# Tuning a nanobody against a bacterial HotDog domain

The surface this nanobody covers is built mostly from loops, bordered by strands and a little helix, and it mixes charged and polar side chains with small nonpolar spots. It belongs to a bacterial protein containing an acyl-CoA thioesterase-like N-terminal HotDog domain.

Target sequence: MHEFNPFSINKPKFLDILGFSDFNLDKDNKTLELKFNASVDLTHSNDTIVQGGFVTAMLDSCMAQLVLALTNGQVNPLTLDINVQFLRPCTVGEILVRAKYIKEGRTIAYTSAELFQNNKIVASATATSKLV

Starting nanobody: QVQLVESGGGLVQPGGSLRLSCAASGFTRNPDLVNWYRQVPGQGLEWVTSIDIDGDTGYADSVKGRFTVSRDNPKSTVSLQMNSLKPEDTGVYYCMALHDDDPDDPHWGQGTQVTVSS

Backbone model:
């Protein structure tokens, strides 16, 4: 579902650093998927395992972009807290991240995201964001 | 001693096929994940395909529909069938294996050269 594109020609440069390549916004279910192609530049050793900080950035950015996409850029989510569980090694290659709301309050949003490789969950996160 | 050995590379014309093999030895159990990567001189390592212990696969967009990865756990081998080869598929192909509970111990093969040229 690609009716709305939350990324302009000038999307944030850090998404390119993370290997961003595609998105899918589902307005009916209020979910956003982001696709990344993680390169060896994101690994910490042995050119194989993506460093956990970059995995965290992919999760966090997907949750933030969900809020921006559903509010047509009118609400800026500021991450206050993020908790990440690393469940499986994240390797160089294709990555899918899916984000959704846990709870959407008036000034605070609670979101979750899951990161997948080869159709298996690799990491999950929850976040609290101030809506400004 | 844990080893991965790639084989099956060679010179092939555009549109041709090759079948690569990754033979694992010395592992106490089959790897949870085997990835294929390729490297073109002057460029970084590119992910090609993955296959896990359950047989679930992933493919880079550039090879979908042309490449098929498969796994024979009793023989401890992973195969990569490469069809409709293009000059951009040229490179050294590496297999990498790891276990989910030991992610800091990836094992790499030495690589096999694939050259697609007329």
């Amino acid at each position: 579902m690609h009716e709305f594109n939350p990324f302009s020609i000038n999307k944030p440069k850090f998404l390119d650093i993370l290997g961003f390549s595609d998105f899918n916004l589902d307005k009916d279910n209020k979910t956003l998927e982001l696709k990344f192609n993680a390169s060896v530049d994101l690994t910490h050793s042995n050119d194989t395992i993506v460093q956990g900080g970059f995995v965290t950035a992919m999760l966090d950015s997907c949750m933030a972009q969900l809020v921006l996409a559903l509010t047509n850029g009118q609400v800026n989510p500021l991450t206050l807290d993020i908790n990440v569980q690393f469940l499986r090694p994240c390797t160089v290659g294709e990555i899918l991240v899916r984000a959704k709301y846990i709870k959407e309050g008036r000034t605070i949003a609670y979101t979750s995201a899951e990161l997948f490789q080869n159709n298996k969950i690799v990491a999950s996160a929850t976040a609290t964001s101030k809506l400004v | 001693q844990v080893q991965l050995v790639e084989s099956g590379g060679g010179l092939v014309q555009p549109g041709g096929s090759l079948r690569l093999s990754c033979a694992a030895s010395g592992f106490t159990r089959n790897p949870d994940l085997v990835n294929w990567y390729r490297q073109v001189p002057g460029q970084g390592l590119e992910w090609v395909t993955s296959i896990d212990i359950d047989g679930d696969t992933g493919y880079a967009d550039s090879v979908k529909g042309r490449f098929t990865v498969s796994r024979d756990n009793p023989k401890s081998t992973v195969s990569l069938q490469m069809n409709s080869l293009k000059p951009e598929d040229t490179g050294v192909y590496y297999c990498m294996a790891l276990h989910d509970d030991d992610p800091d111990d990836p094992h790499w093969g030495q690589g096999t050269q694939v050259t697609v040229s007329s």

Every structure and binding outcome here is computed, not measured. Residues are numbered sequentially along each chain, with no antibody numbering scheme. Each trial makes one substitution in the working design, the best binder so far, and is compared with it.

## Around the target's R88 and K120

Can I order D100G without worrying about losing binding? No, binding is predicted to drop. In CDR3, the binder's D100 lies against the target's R88 and P89 and forms a salt bridge with R88. The glycine variant has no reliable placement on the target, perhaps because no side chain is left to cover that spot.

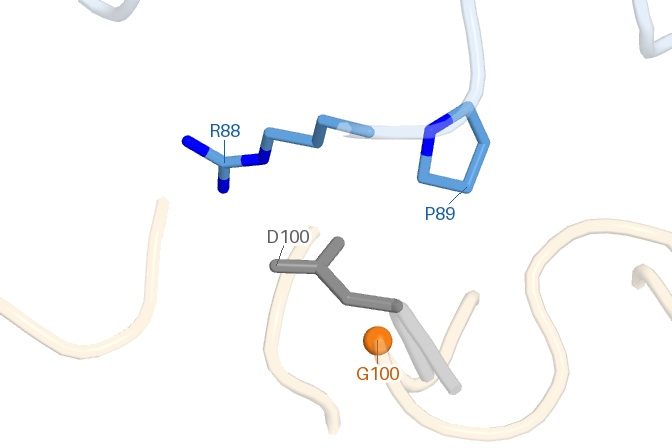
D100G laid onto the earlier design's pose near the target's R88 and P89, with the old side chain gray, the new one orange and target residues blue. The close-ups each come from a single predicted structure, whose polar contacts are dashed; a bond that most other predictions lack is treated as absent in the text.

Would you expect D52S to loosen this binder's hold on the target? Yes, the predicted hold loosens. The binder's D52, in CDR2, forms salt bridges with the target's R88 and K120. Serine is shorter and neutral, so it plausibly serves these positive groups poorly, and the variant's binding position is uncertain.

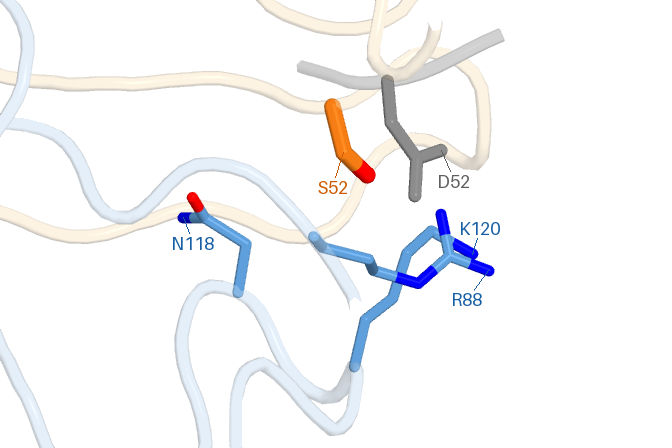
D52S beside the target's R88, N118 and K120.

## The target's N118 and N46 loops

Is G58V a gain or a loss for binding, in your view? A loss, by prediction. The binder's G58, in CDR2, only grazes the target's N118. Valine brings a branched, nonpolar group toward that polar amide, which may be why no dependable complex emerges.

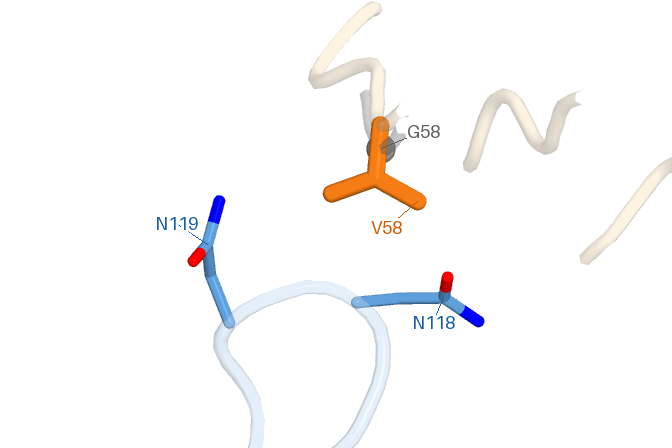
G58V near the target's N118 and N119.

Would P106H be preferred over the working design for engaging the target? No, the working design is expected to bind better. The binder's P106, in CDR3, rests against the target's N46 and T48. The histidine variant cannot be placed with confidence, possibly because its larger ring crowds this loop.

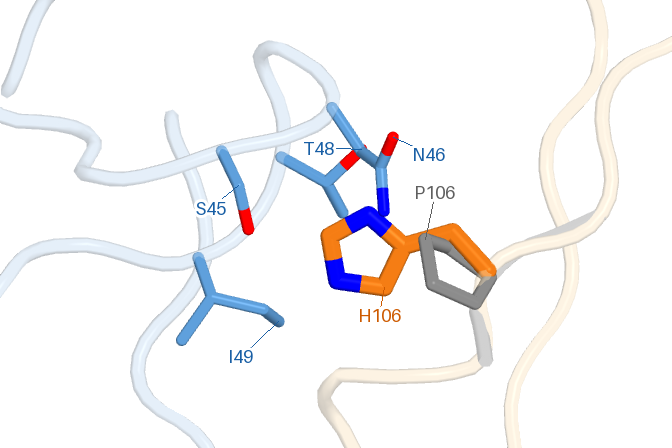
P106H laid onto the earlier design's pose beside the target's S45, N46, T48 and I49.

Can I order D56E without putting binding at risk? Yes, predicted binding holds about steady. The binder's D56, in CDR2, forms a salt bridge with the target's K120, whereas the longer glutamate hydrogen-bonds to the target's N119. The binder's D100 also stops resting against the target's R88. The exchange seems to balance out, and D56 stays.

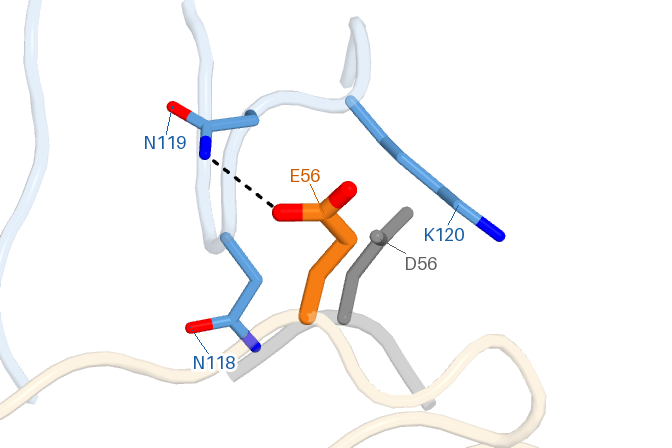
D56E with the target's N118, N119 and K120.

Would you expect P106Y to loosen the binder's hold? Yes, the modelled hold weakens. Tyrosine replaces the compact proline next to the target's N46 and T48, and the fit becomes uncertain. As with histidine, the inference is that a large ring suits this spot poorly.

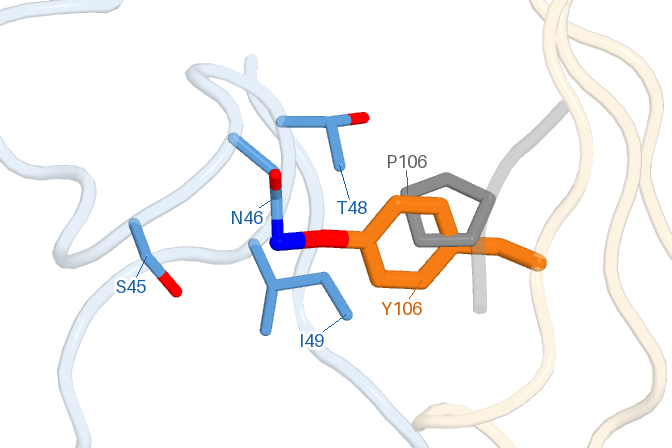
P106Y beside the target's S45, N46, T48 and I49.

## Along the target's R88 to V92 stretch

Would you call N35D a gain or a loss for binding? It is predicted to be a loss. The binder's N35, in CDR1, hydrogen-bonds to the target's T91. Aspartate has a similar shape but gives up the amide's donor group and adds a charge, which may be costly in a sheltered place. No trustworthy pose results.

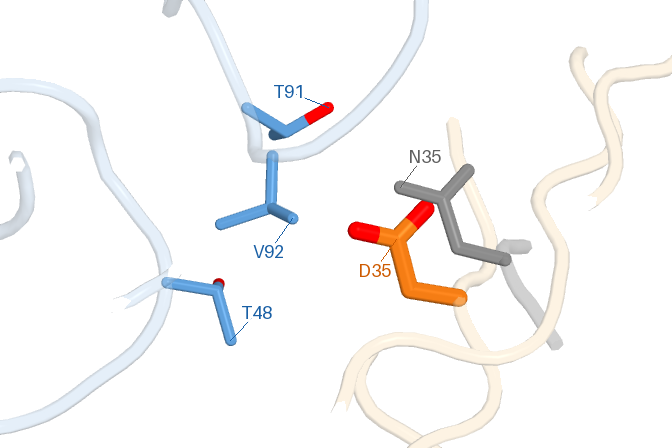
N35D near the target's T48, T91 and V92.

Would D100V be preferred over the working design? No, the working design has the better computed binding. Valine removes the salt bridge to the target's R88, and its short, branched side chain may offer too little contact with R88 and the target's P89 in return. The variant's placement is unresolved.

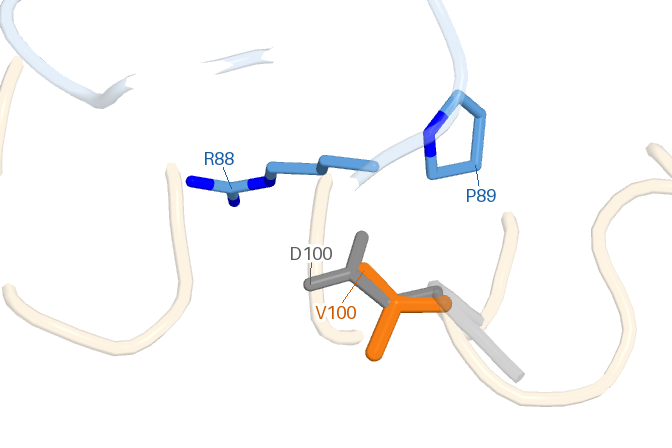
D100V laid onto the earlier design's pose at the target's R88 and P89.

Can I order L98H and count on keeping binding? No, binding is expected to fall. The binder's L98, in CDR3, makes a nonpolar contact with the target's P89. Histidine is flatter and more polar, probably a poorer partner for the proline ring here, and the variant finds no convincing binding position.

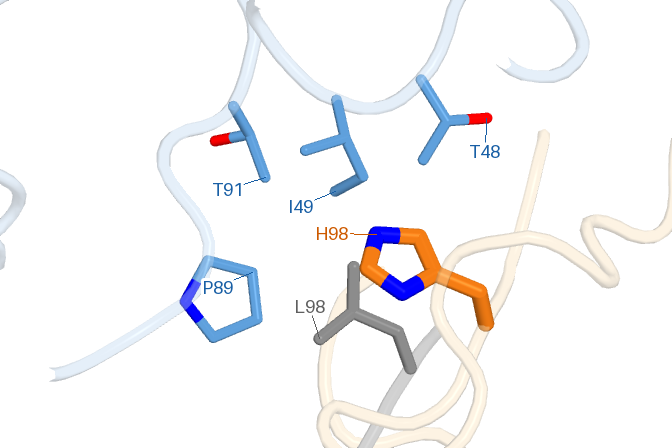
L98H among the target's T48, I49, P89 and T91.

Would you expect S50R to loosen the hold on the target? Yes, it loosens in the prediction. The binder's S50, in CDR2, just brushes the target's N118. With arginine, the arrangement of the complex is in doubt. A long, positive side chain may simply be too much for the space a serine occupies.

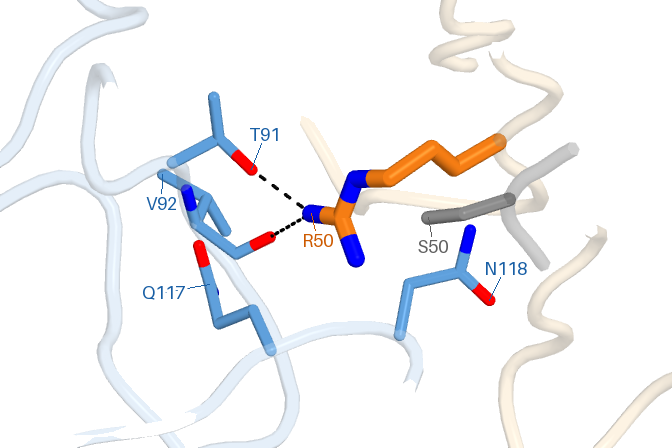
S50R near the target's T91, V92, Q117 and N118.

Is D100Y, in your view, a gain or a loss? A predicted gain. Like the aspartate, tyrosine lies against the target's R88 and P89, though without a salt bridge. Elsewhere, the binder's W108 gains contact with the target's D47, and the binder's N35 loses its hydrogen bond to the target's T91.

An aromatic face can stack on both arginine and proline, which plausibly supplies what glycine and valine could not. Negative charge is apparently dispensable at this position. Y100 joins the working design.

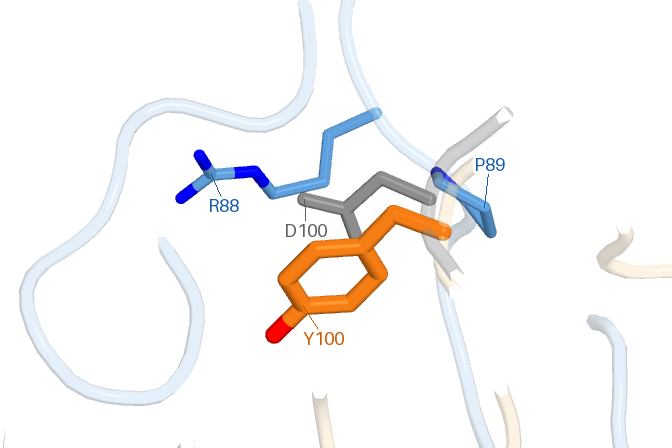
D100Y against the target's R88 and P89.

## The binder's CDR1 and CDR2

Would R29K be preferred over the working design, now carrying Y100? No, their predicted binding is about equal. Neither arginine nor lysine at this CDR1 position keeps steady contact with the target, and both are positive. The binder's W108 loses its contact with the target's D47, at no evident cost. R29 stays.

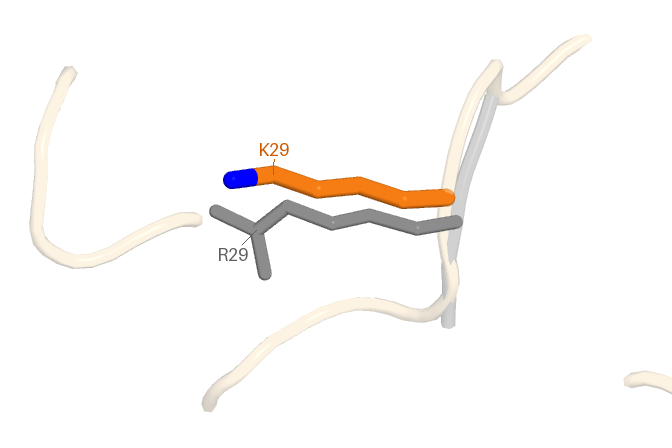
R29K, with no target residue close enough to be drawn.

Can I order G58S without worrying about losing binding? Yes, binding is predicted to improve. Where glycine only skims the target's N118, serine forms a hydrogen bond with it. A small hydroxyl group seems to suit the amide in a way valine does not.

The wider interface also shifts, so that bond may be only part of the reason. The binder's Y37 gains contact with the target's V40 and a hydrogen bond to the backbone of the target's D47, while the binder's P103 reaches the target's I49. The binder's L45 and W108 lose contact with the target's V40 and T48, respectively, and the binder's D61 is no longer close to the like charge of the target's E94. S58 is carried forward.

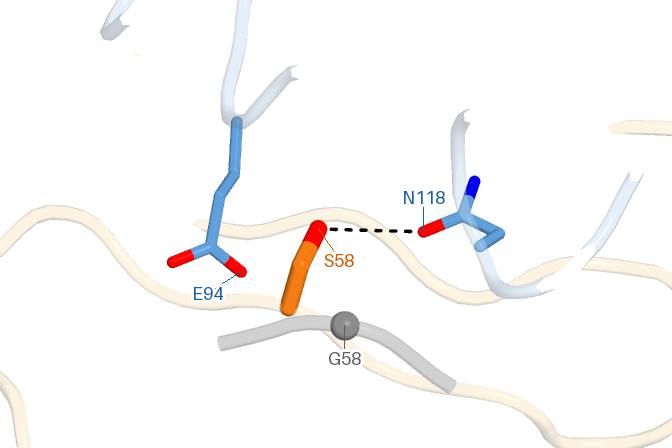
G58S with the target's E94 and N118.

## CDR3 beside the target's N46

Would you expect D104A to loosen the binder's hold? Yes, the predicted hold is far weaker. The binder's D104, in CDR3, makes only glancing contact with the target's N46, yet the alanine variant has no reliable pose. The contacts do not explain so large a loss. The aspartate might help shape its own loop.

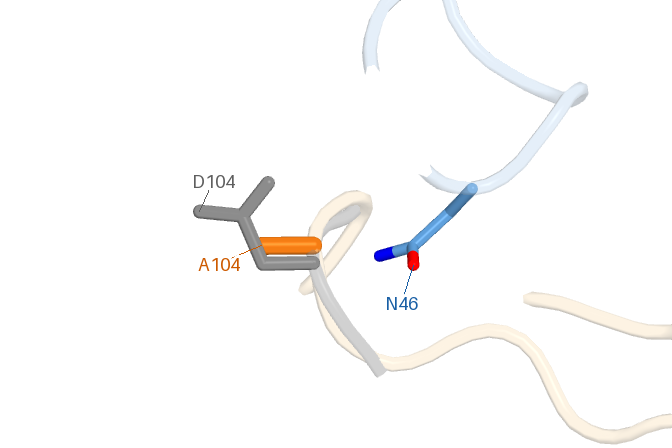
D104A near the target's N46.

Would you judge P106E a gain or a loss? A large loss, as computed. In the current working design, the binder's P106 sits against the target's N46, and glutamate leaves the complex poorly defined. Its length may crowd the loop, and its charge may be unwelcome near the target's D47 and the acidic residues of CDR3.

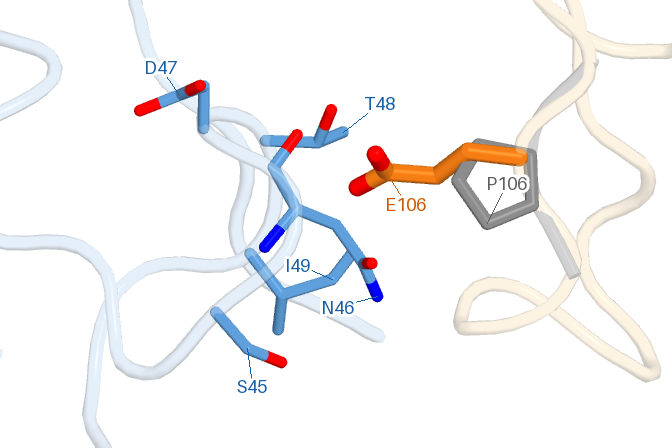
P106E laid onto the earlier design's pose along the target's S45, N46, D47, T48 and I49.

Would D104Y be preferred over the working design? No, the working design is predicted to bind better. In place of aspartate's faint contact with the target's N46, tyrosine settles against the target's I49, and the binder's L45 regains contact with the target's V40. These additions do not account for the decline. Together with the alanine result, it suggests that the aspartate matters beyond what it touches on the target.

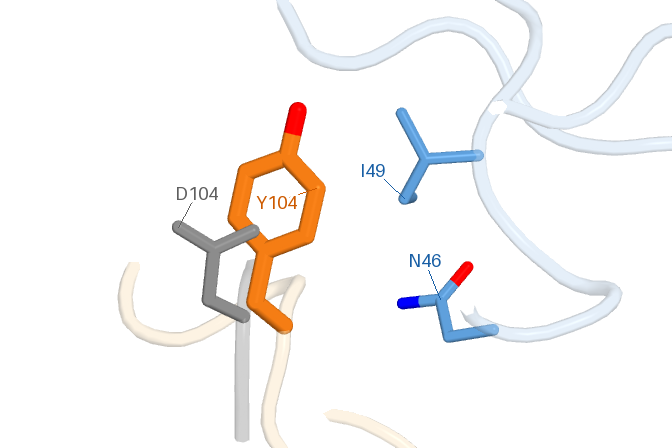
D104Y with the target's N46 and I49.

## Polar residues facing the target's loops

Can I order S50N without fear of losing binding? Yes, expected binding improves. The binder's S50 now lightly touches the target's V92 and N118, whereas asparagine hydrogen-bonds to N118. The binder's D56 gains a backbone hydrogen bond to N118 too, while the binder's W108 loses contact with the target's D47. A neutral amide seems long enough to reach a partner without arginine's bulk or charge. N50 enters the working design.

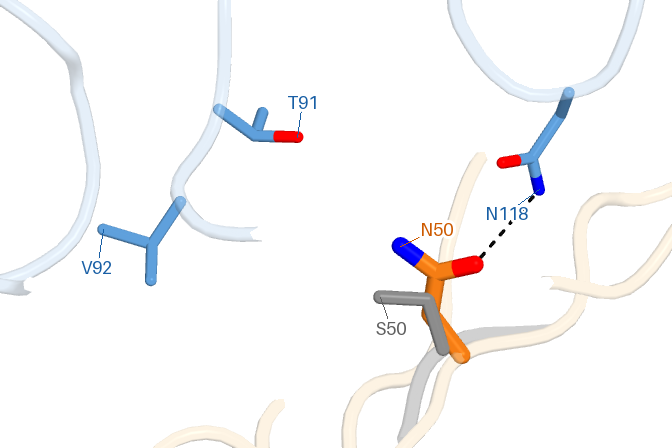
S50N beside the target's T91, V92 and N118.

Would you expect P106S to loosen the hold? No, the predicted hold is about unchanged. The binder's P106 rests on the target's N46 and T48, and serine only brushes them. Since histidine, tyrosine and glutamate all fare worse, each against the working design of its trial, small size seems to matter more here than the proline ring itself. P106 stays.

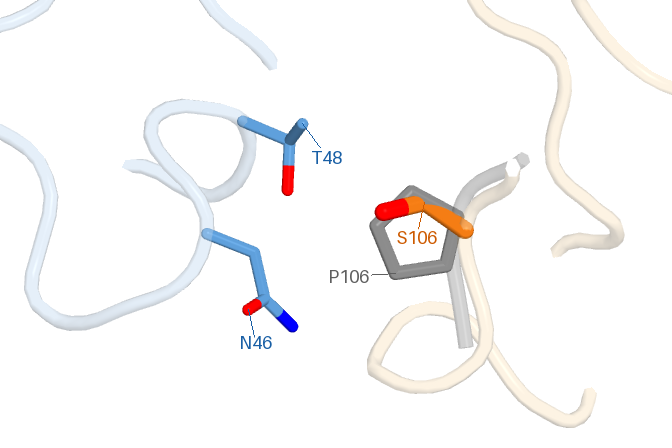
P106S next to the target's N46 and T48.

## The assembled interface

The best design overall carries D100Y, G58S and S50N. It is predicted to bind far better than the starting nanobody, with moderate confidence in the modelled interface.

Final nanobody: QVQLVESGGGLVQPGGSLRLSCAASGFTRNPDLVNWYRQVPGQGLEWVTNIDIDGDTSYADSVKGRFTVSRDNPKSTVSLQMNSLKPEDTGVYYCMALHYDDPDDPHWGQGTQVTVSS

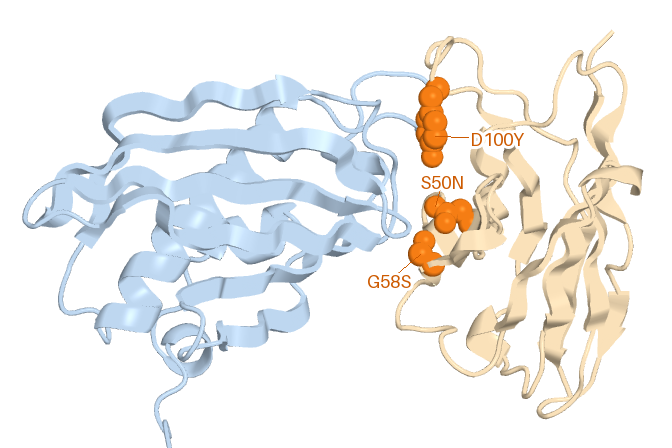
The whole final complex, with the target pale blue, the binder pale orange and the side chains that differ from the start shown as orange spheres.

## What this target wants from a binder

At the target's R88 and P89, the predictions favor a broad aromatic side chain at binder position 100, with L98 retained nearby. Glycine and valine at 100 and histidine at 98 are disfavored.

Around the target's N118, they favor modest, neutral hydrogen-bonding groups: asparagine at binder position 50 and serine at 58, rather than arginine and valine. In the final model N50 bonds to N118, while the bond from S58 is no longer evident. The target's K120 pairs with the binder's D52, D54 and D56. The predictions support keeping D52 and tolerate glutamate at 56.

Beside the target's N46 and T48, they favor proline or serine at binder position 106 over large or acidic side chains. They also favor keeping the binder's D104, despite its scant contact, and N35 over aspartate.

The binder's Y37 and W47 cover the target's V92, and the binder's M96 rests on the target's T48. No trial changes them, so the predictions show these contacts without revealing how much each contributes.